# A minibinder on a PAS domain from Hwanghaeella grinnelliae

The binder covers a surface where short helices meet a few strands and loops, with hydrophobic side chains in the middle and charged ones around the rim. The target is a PAS domain-containing protein from Hwanghaeella grinnelliae, and the 73-residue binder meets it with two helices. All structures and binding effects here are computational predictions, not laboratory measurements.

Target sequence: MEHTGHDGFARPADEILPPGTDARLLVFFDAWRSARSGAAVPTKRDFDPFQMPALLRFTWLYRDDPVAGDFVCLLAGEEVNRAWGHPIKDKTLRQVVGDEDYPVVQARWRKIIDTPLVQYGAKQEKLSSQDLWRAERLLMPLASADGRIDHVIGVSLYRLAGSEQKRMALFEEDIVQIPCAEI

Starting binder: SMFQRAIKKILKYLKEEKKYLIEDEGYTPEEAQKKVKKMAEEFYEMYKDYPGGMDEEDDQNVKEFLETVKNMQ

Predicted structure:
Amino acid sequence: MEHTGHDGFARPADEILPPGTDARLLVFFDAWRSARSGAAVPTKRDFDPFQMPALLRFTWLYRDDPVAGDFVCLLAGEEVNRAWGHPIKDKTLRQVVGDEDYPVVQARWRKIIDTPLVQYGAKQEKLSSQDLWRAERLLMPLASADGRIDHVIGVSLYRLAGSEQKRMALFEEDIVQIPCAEI
Amino acid sequence: SMFQRAIKKILKYLKEEKKYLIEDEGYTPEEAQKKVKKMAEEFYEMYKDYPGGMDEEDDQNVKEFLETVKNMQ
Repeated sequence: MEHTGHDGFARPADEILPPGTDARLLVFFDAWRSARSGAAVPTKRDFDPFQMPALLRFTWLYRDDPVAGDFVCLLAGEEVNRAWGHPIKDKTLRQVVGDEDYPVVQARWRKIIDTPLVQYGAKQEKLSSQDLWRAERLLMPLASADGRIDHVIGVSLYRLAGSEQKRMALFEEDIVQIPCAEI
Repeated sequence: SMFQRAIKKILKYLKEEKKYLIEDEGYTPEEAQKKVKKMAEEFYEMYKDYPGGMDEEDDQNVKEFLETVKNMQ
């Protein structure tokens, strides 16, 4: 099976990301990979994550911050804040996800920027209270102007548990990681 | 700038959202306008915080954007 082009996309987004991925995330993914301009990862200056205005409220950005020794949230839409129950801008990843989840999440995010790779996942979560939410997330690396891959941009789509959740297998390990070189 | 290139798309979305709020969610025009104005401010803040989202020439674009939202039918 052969790549079709040296100047176009070899694979449609819906053949890269899992079946059932929200169509808005497919559009967001295509915007990200269109901004790469031949590199494995686009720069944050070349990628406008708000090209689909309906997704702005679900979009977030973190920077790998050597001073904090952690990822730090630079911006988050209001639906992201609402799901966590508080504003998350300027908080570290540890502060947002909590000590229990942090080791696993941090390790996954380190792989996102180090490989680099795109991550997709969907699972039930307790975000702000005892309410269970299905969170569908797409996470992608961004580079600084000097070529360091040091940002994670993401979209988190939230639904109350129990709506369409029974059609998906409920797994703690239903993430998909796709090296950027294969995209 | 990213904001300058996005303004037309943002305004179209906000106009469609206002219509949706009135026709499908039972908002009065005044309630819908307040919500859309808040959403416009959120768009501005997100682009302002995003690296490379805005530049110095955007002061006029922001003024025109906010005025357009203020007068939105």

Each variant is built from, and compared with, the template, meaning the leading design at that point. Edits always refer to binder residues.

## The hydrophobic centre and the rim near target Asp48

The first variant is Ile10→Met/Phe43→Ala/Tyr50→Trp. Ile10 grazes target Pro53, and Phe43 lies against target Pro53 and Leu56. Tyr50 nestles among target Lys44, Pro49, Phe50, Leu61 and Leu75, hydrogen-bonding to the backbone of target Lys44 and Phe47. Predicted binding suffers badly. Met10 leans on target Pro53, but Ala43 hardly reaches the surface, and Trp50 reaches target Ile153 while losing the bond to Phe47. Lost packing and lost hydrogen bonding could both contribute.

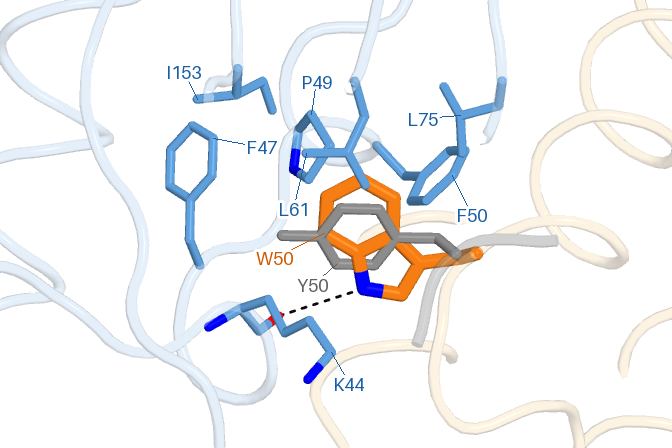
Tyr50→Trp among target Lys44, Phe47, Phe50 and Ile153, with the old side chain gray, the new one orange and target residues blue. In every panel, a dashed line is a polar contact in that particular model; the text counts only contacts that most of the models share.

Next comes Met2→Arg/Met72→Ile. Met2 rests against target Arg45 and Asp48, while Met72 sits in a loop without lasting target contact. Predicted affinity increases, and this variant becomes the template. Arg2 forms a salt bridge with target Asp48 and hydrogen-bonds to the backbone of target Arg45 and Phe47. Ile72 stays off the target, so the likelier cause is arginine, whose guanidinium suits a carboxylate flanked by backbone carbonyls.

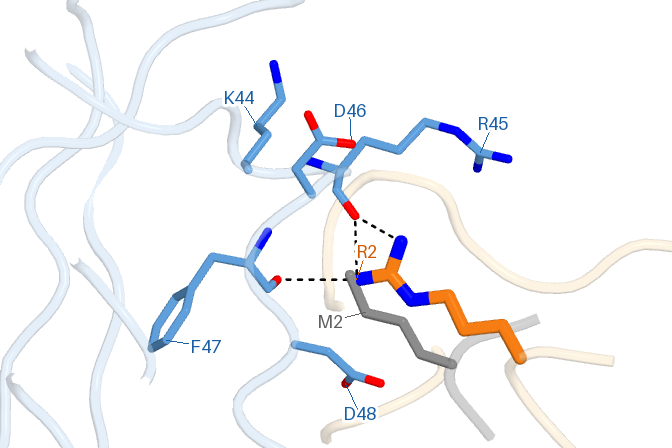
Met2→Arg beside target Arg45, Phe47 and Asp48.

## Around target Pro53 and the neighbouring pocket

In Gln4→Glu/Ile10→Met/Tyr13→Phe, all on the first helix, Gln4 has no regular partner, Ile10 contacts target Pro53, and Tyr13 covers target Pro53 and Ala54. The binder is expected to bind less tightly. Glu4 makes no contact and Phe13 keeps tyrosine's partners, but Met10 only skims the proline, and binder Arg2 loses its bond to target Phe47. Those small losses may explain the decline.

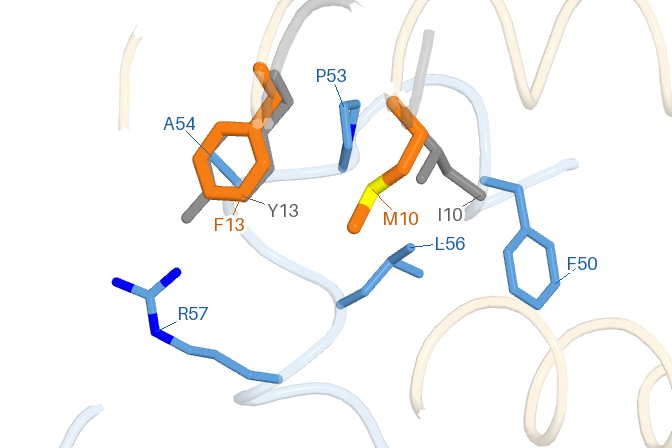
Tyr13→Phe and Ile10→Met near target Pro53, Ala54 and Leu56.

Lys9→Leu/Ile10→Leu/Pro51→Asp alters both helices. Lys9 lies along target Gln51 and Pro53, Ile10 meets the same proline, and Pro51 touches target Lys44, Leu61 and Leu74. Modelled binding is essentially unaffected, and the template stays. Leu9 keeps lysine's contacts, while Leu10 and Asp51 only brush the target. Position 9 seems to serve mainly through its hydrocarbon portion, and the contacts of Pro51 look dispensable.

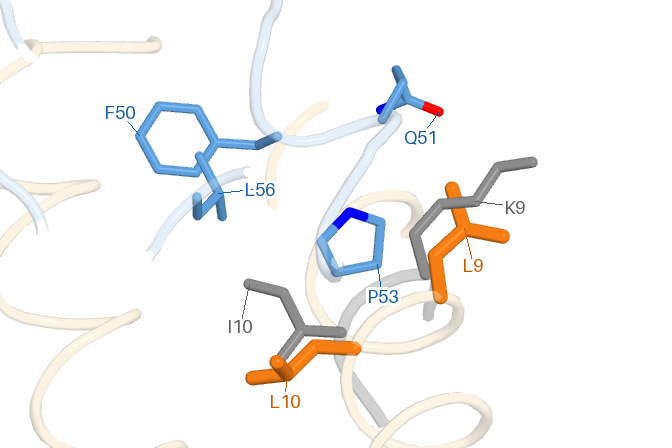
Lys9→Leu and Ile10→Leu by target Gln51 and Pro53.

Ile10→Tyr/Tyr13→Glu/Met46→Arg replaces two residues around target Pro53, plus Met46, which lies on target Phe50, Leu56, Ala76 and Gly77. Computed affinity decreases sharply. No reliable bound arrangement emerges, so there are no new contacts to read. Putting charges against largely nonpolar surface is a plausible cause, though the extra bulk at position 10 could also matter.

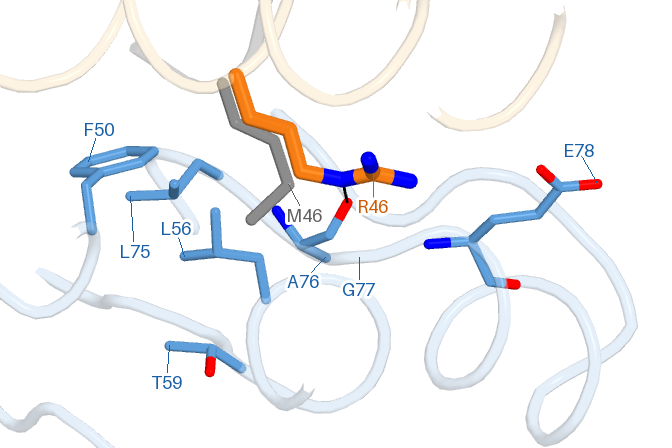
Met46→Arg with target Phe50, Leu56, Ala76 and Gly77.

Lys9→Leu/Ile10→Leu/Phe43→Asp pairs the two leucines beside target Pro53 with an edit to Phe43, which in the template contacts target Leu56 and Arg57. The binder is expected to bind much less tightly. Both leucines touch the proline, and Asp43 meets target Leu56 and forms a salt bridge with Arg57. Since the leucines were tolerated earlier, suspicion falls on Asp43: an ion pair apparently cannot replace the ring's packing.

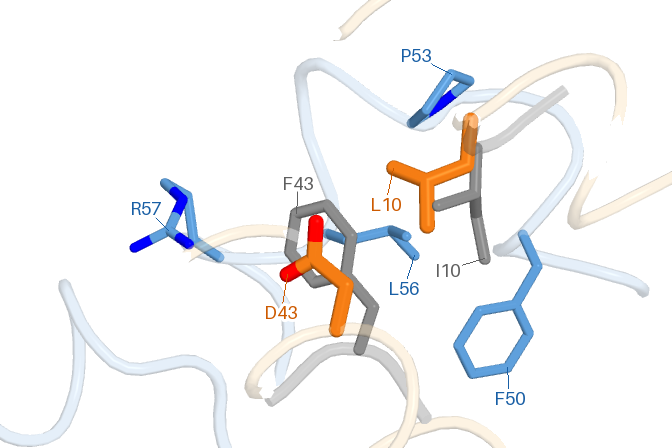
Phe43→Asp and Ile10→Leu near target Pro53, Leu56 and Arg57.

Tyr13→Phe/Lys35→Gln removes the hydroxyl from the ring over target Pro53 and Ala54, and changes a lysine that has no consistent target contact. Predicted binding is about the same, so neither edit is kept. Phe13 covers the same residues and Gln35 stays clear of the target. The hydroxyl appears unnecessary on this nonpolar patch.

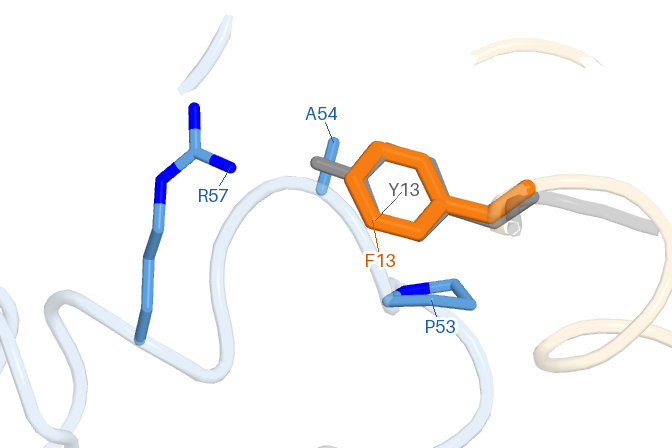
Tyr13→Phe over target Pro53 and Ala54, with Arg57 nearby.

Lys9→Arg/Ile10→Leu/Tyr50→Gly changes the pair near target Gln51 and Pro53, along with the tyrosine in the pocket between target Lys44 and Leu75. Modelled affinity falls steeply. Arg9 and Leu10 retain the old contacts, but Gly50 leaves the pocket empty, and binder Arg2 loses its backbone bonds to the target. Removing the tyrosine is probably the main cost, and glycine may also loosen the helix.

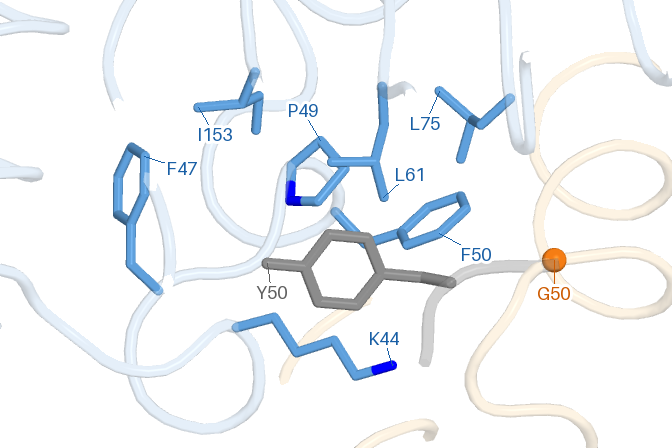
Tyr50→Gly at the pocket of target Lys44, Phe47, Pro49, Phe50, Leu61 and Leu75.

## The charged rim and the aromatics inside it

With Arg2→Asn/Tyr13→Val/Pro51→Ile, the old contacts are Arg2's at target Arg45, Phe47 and Asp48, Tyr13's at target Pro53 and Ala54, and Pro51's at target Lys44, Leu61 and Leu74. The binder is expected to bind less tightly. Val13 keeps its partners, Ile51 just grazes target Lys44, and Asn2 trades arginine's network for a backbone hydrogen bond to target Gln51. That trade likely hurts, despite a new salt bridge from binder Glu17 to target Arg57.

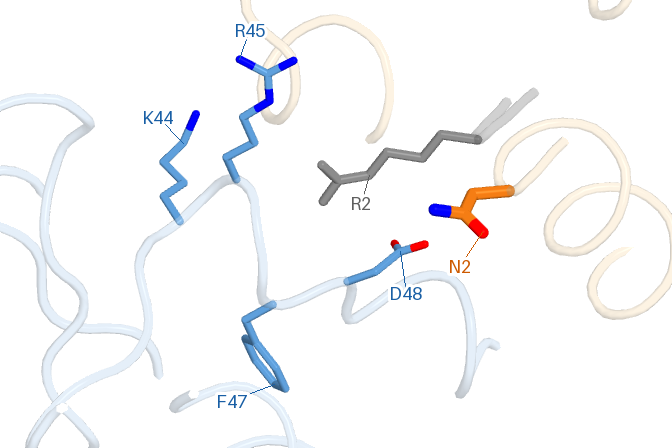
Arg2→Asn beside target Arg45, Phe47 and Asp48.

Met39→His/Asp49→Glu sits on the second helix. Met39 lightly touches target Arg57, while Asp49 rests on target Leu75 and pairs with Lys89. Predicted binding suffers. Yet His39 hydrogen-bonds to target Arg57, binder Glu17 gains a salt bridge to it, and Glu49 preserves aspartate's interactions. The contacts do not explain this loss.

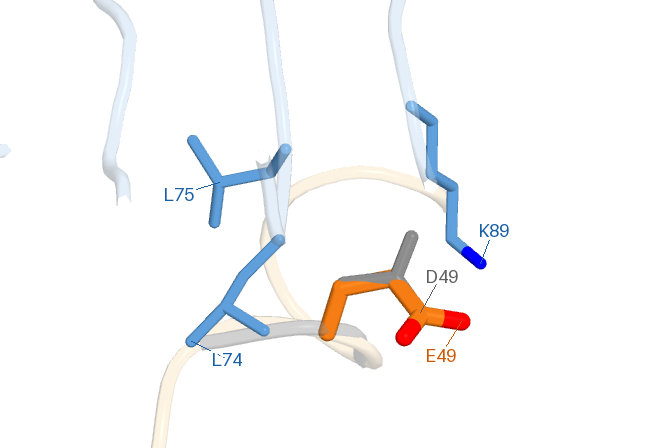
Asp49→Glu near target Leu74, Leu75 and Lys89.

Arg2→Gln/Ile10→Glu changes the partner of target Asp48 and a hydrophobic neighbour of target Pro53. Computed affinity decreases greatly. Both new side chains make only faint contact, and binder Asp49 loses its hold on target Leu75 and Lys89. Neutral glutamine cannot form arginine's salt bridge, and a carboxylate probably suits the proline's surroundings poorly.

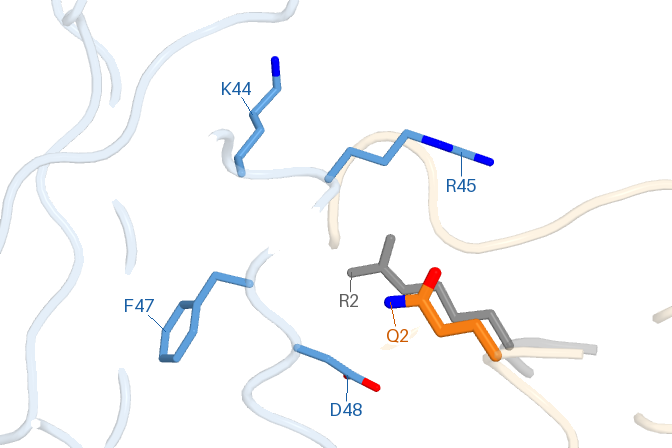
Arg2→Gln next to target Arg45, Phe47 and Asp48.

Tyr47→His/Tyr50→Asp replaces two rings: Tyr47 leans on target Phe50, and Tyr50 fills the adjacent pocket. The binder is expected to bind far less tightly, and it cannot be placed on the target with any certainty. Aspartate is probably too short and too charged for that pocket, though His47 may share the blame.

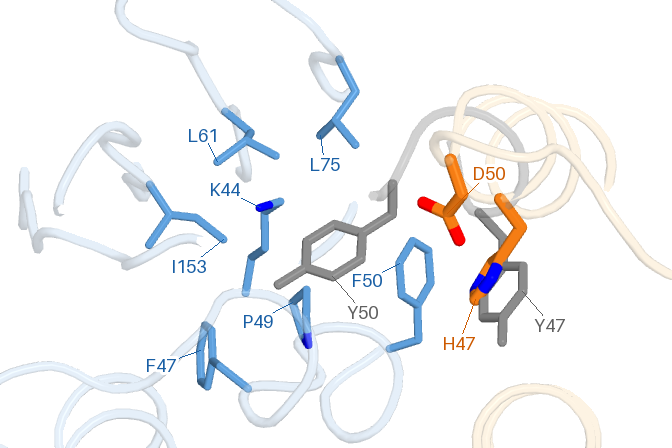
Tyr50→Asp and Tyr47→His, overlaid on the template's pose, with target Lys44, Phe47, Phe50 and Leu75.

In Lys9→Phe/Glu42→Lys/Tyr47→Lys, Lys9 starts against target Gln51 and Pro53, Glu42 beside the like-charged target Glu78, and Tyr47 against target Phe50. Modelled binding suffers. Phe9 keeps the old contacts, Lys42 pairs with target Glu78, and Lys47 pairs with target Asp48 while still touching Phe50. However, binder Arg2 loses its own bridge to target Asp48, so Lys47 may simply be competing for it, at the price of an aromatic ring.

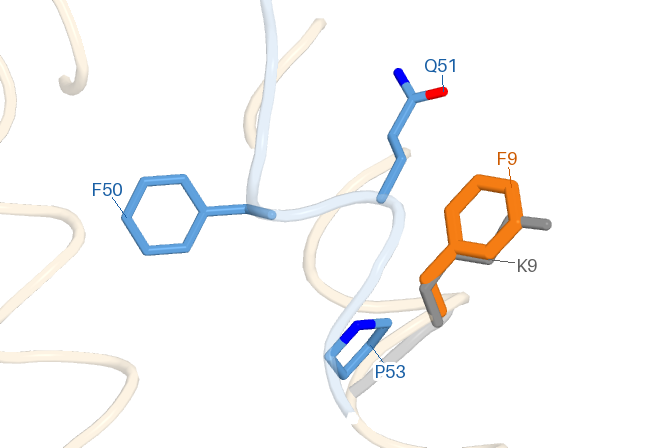
Lys9→Phe against target Gln51 and Pro53, near Phe50.

Arg2→Lys/Gln33→Lys/Phe43→Leu involves the arginine at target Asp48, a glutamine with no stable target contact, and the ring on target Leu56 and Arg57. Predicted affinity drops heavily. Lys2 keeps the bond to target Arg45 but loses both the bond to Phe47 and the salt bridge. Leu43 touches only target Leu56, and Lys33 touches nothing. Conserving charge or hydrophobicity seems insufficient without the original shapes, although the edits cannot be separated.

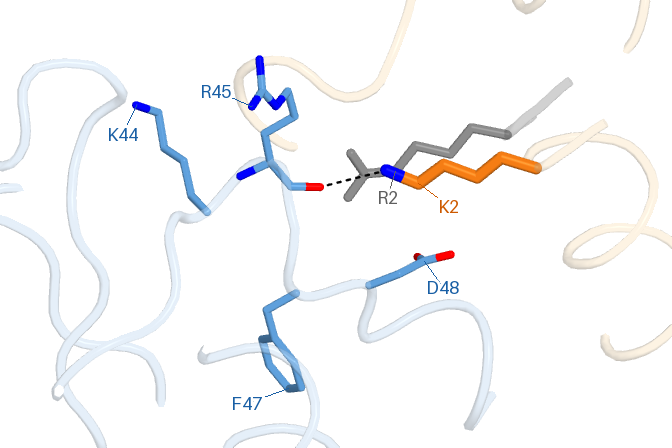
Arg2→Lys beside target Arg45, Phe47 and Asp48.

## From target Phe50 out to the edges

Ala6→Asp/Tyr13→Phe/Tyr47→Asn starts from Ala6 skimming target Phe50 and Gln51, Tyr13 on target Pro53 and Ala54, and Tyr47 on target Phe50. The binder is expected to bind much less tightly, and no dependable complex is obtained. Phe13 was tolerated before, so the likelier problem is crowding polar groups, Asp6 and Asn47, around the target's phenyl ring.

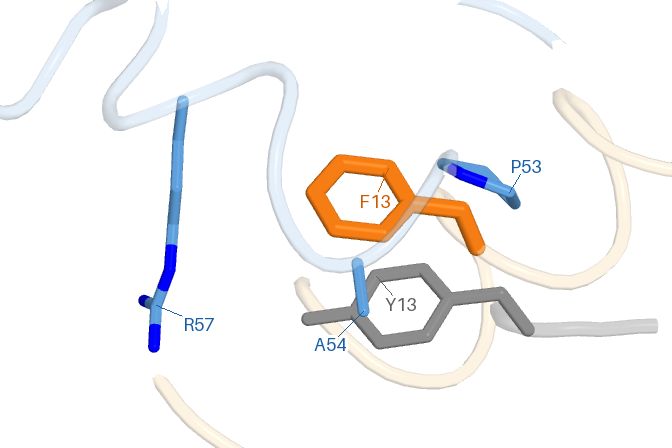
Tyr13→Phe near target Pro53, Ala54 and Arg57.

Tyr13→Phe/Glu42→Asp/Pro51→Gln edits the ring on target Pro53 and Ala54, the acid touching target Glu78, and the proline by target Lys44, Leu61 and Leu74. Predicted binding improves, making this the new template. Phe13 keeps its contacts, Asp42 remains near target Glu78 without pressing on it, and Gln51 makes no lasting contact. Binder Tyr50 gains a backbone hydrogen bond to target Lys44. A shorter acid may ease repulsion, and removing proline may free the backbone. The same bond appeared with Asp51 without a net gain, however, so no single edit can be credited.

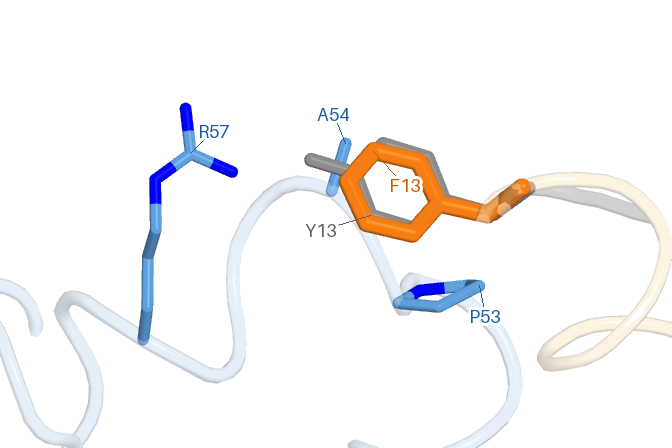
Tyr13→Phe above target Pro53 and Ala54, beside Arg57.

Arg2→Met/Arg5→Thr restores the starting residue at position 2. In the current template, Arg2 bonds to the backbone of target Arg45 and pairs with Asp48, while Arg5 brushes target Gln51. Computed affinity decreases. Met2 rests on target Asp48 and Phe50, and binder Thr5 and Lys9 hydrogen-bond to target Gln51. These additions apparently fail to repay the loss of arginine's polar contacts.

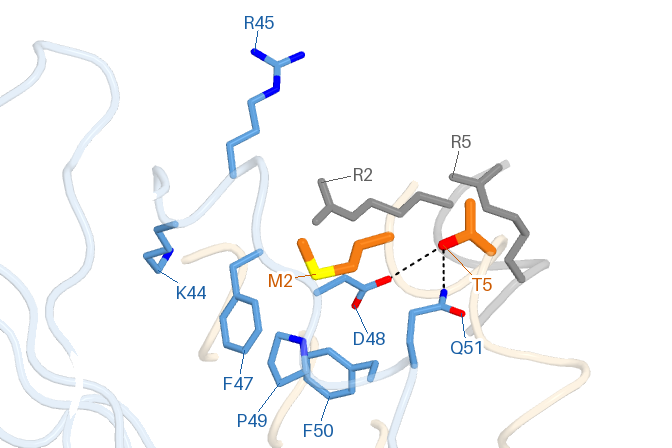
Arg2→Met and Arg5→Thr near target Arg45, Asp48, Phe50 and Gln51.

## The interface as a whole

The best design carries Met2→Arg/Tyr13→Phe/Glu42→Asp/Pro51→Gln/Met72→Ile. It is predicted to bind far better than the starting binder, and its interface is modelled with confidence.

Final binder: SRFQRAIKKILKFLKEEKKYLIEDEGYTPEEAQKKVKKMAEDFYEMYKDYQGGMDEEDDQNVKEFLETVKNIQ

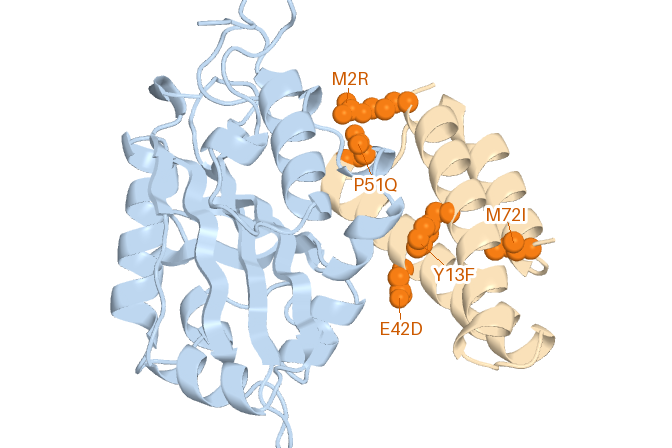
The final complex, with the target pale blue, the binder pale orange and side chains that differ from the start as orange spheres.

The predictions favor a hydrophobic centre held by well-placed polar contacts, though most of the evidence comes from combined edits. Binder position 50 wants tyrosine, which fills the pocket lined by target Pro49, Phe50, Leu61 and Leu75 and bonds to the backbone of target Lys44 and Phe47. Binder Phe43, Met46 and Tyr47 cover target Leu56 and Phe50, and every variant replacing one of them fares worse. At the rim, the predictions favor binder Arg2 against target Asp48, over lysine or a neutral residue, and binder Asp49 against target Lys89.

There is more freedom elsewhere. Binder position 13 takes phenylalanine or tyrosine over target Pro53, positions 9 and 10 tolerate leucine, and position 51 need not touch the target. A short acid at position 42 is acceptable beside target Glu78.

Avoid shrinking the central rings, placing charges against the nonpolar patch (including at binder positions 6 and 10), or adding a rival for target Asp48. In these models, a new salt bridge does not make up for lost central packing.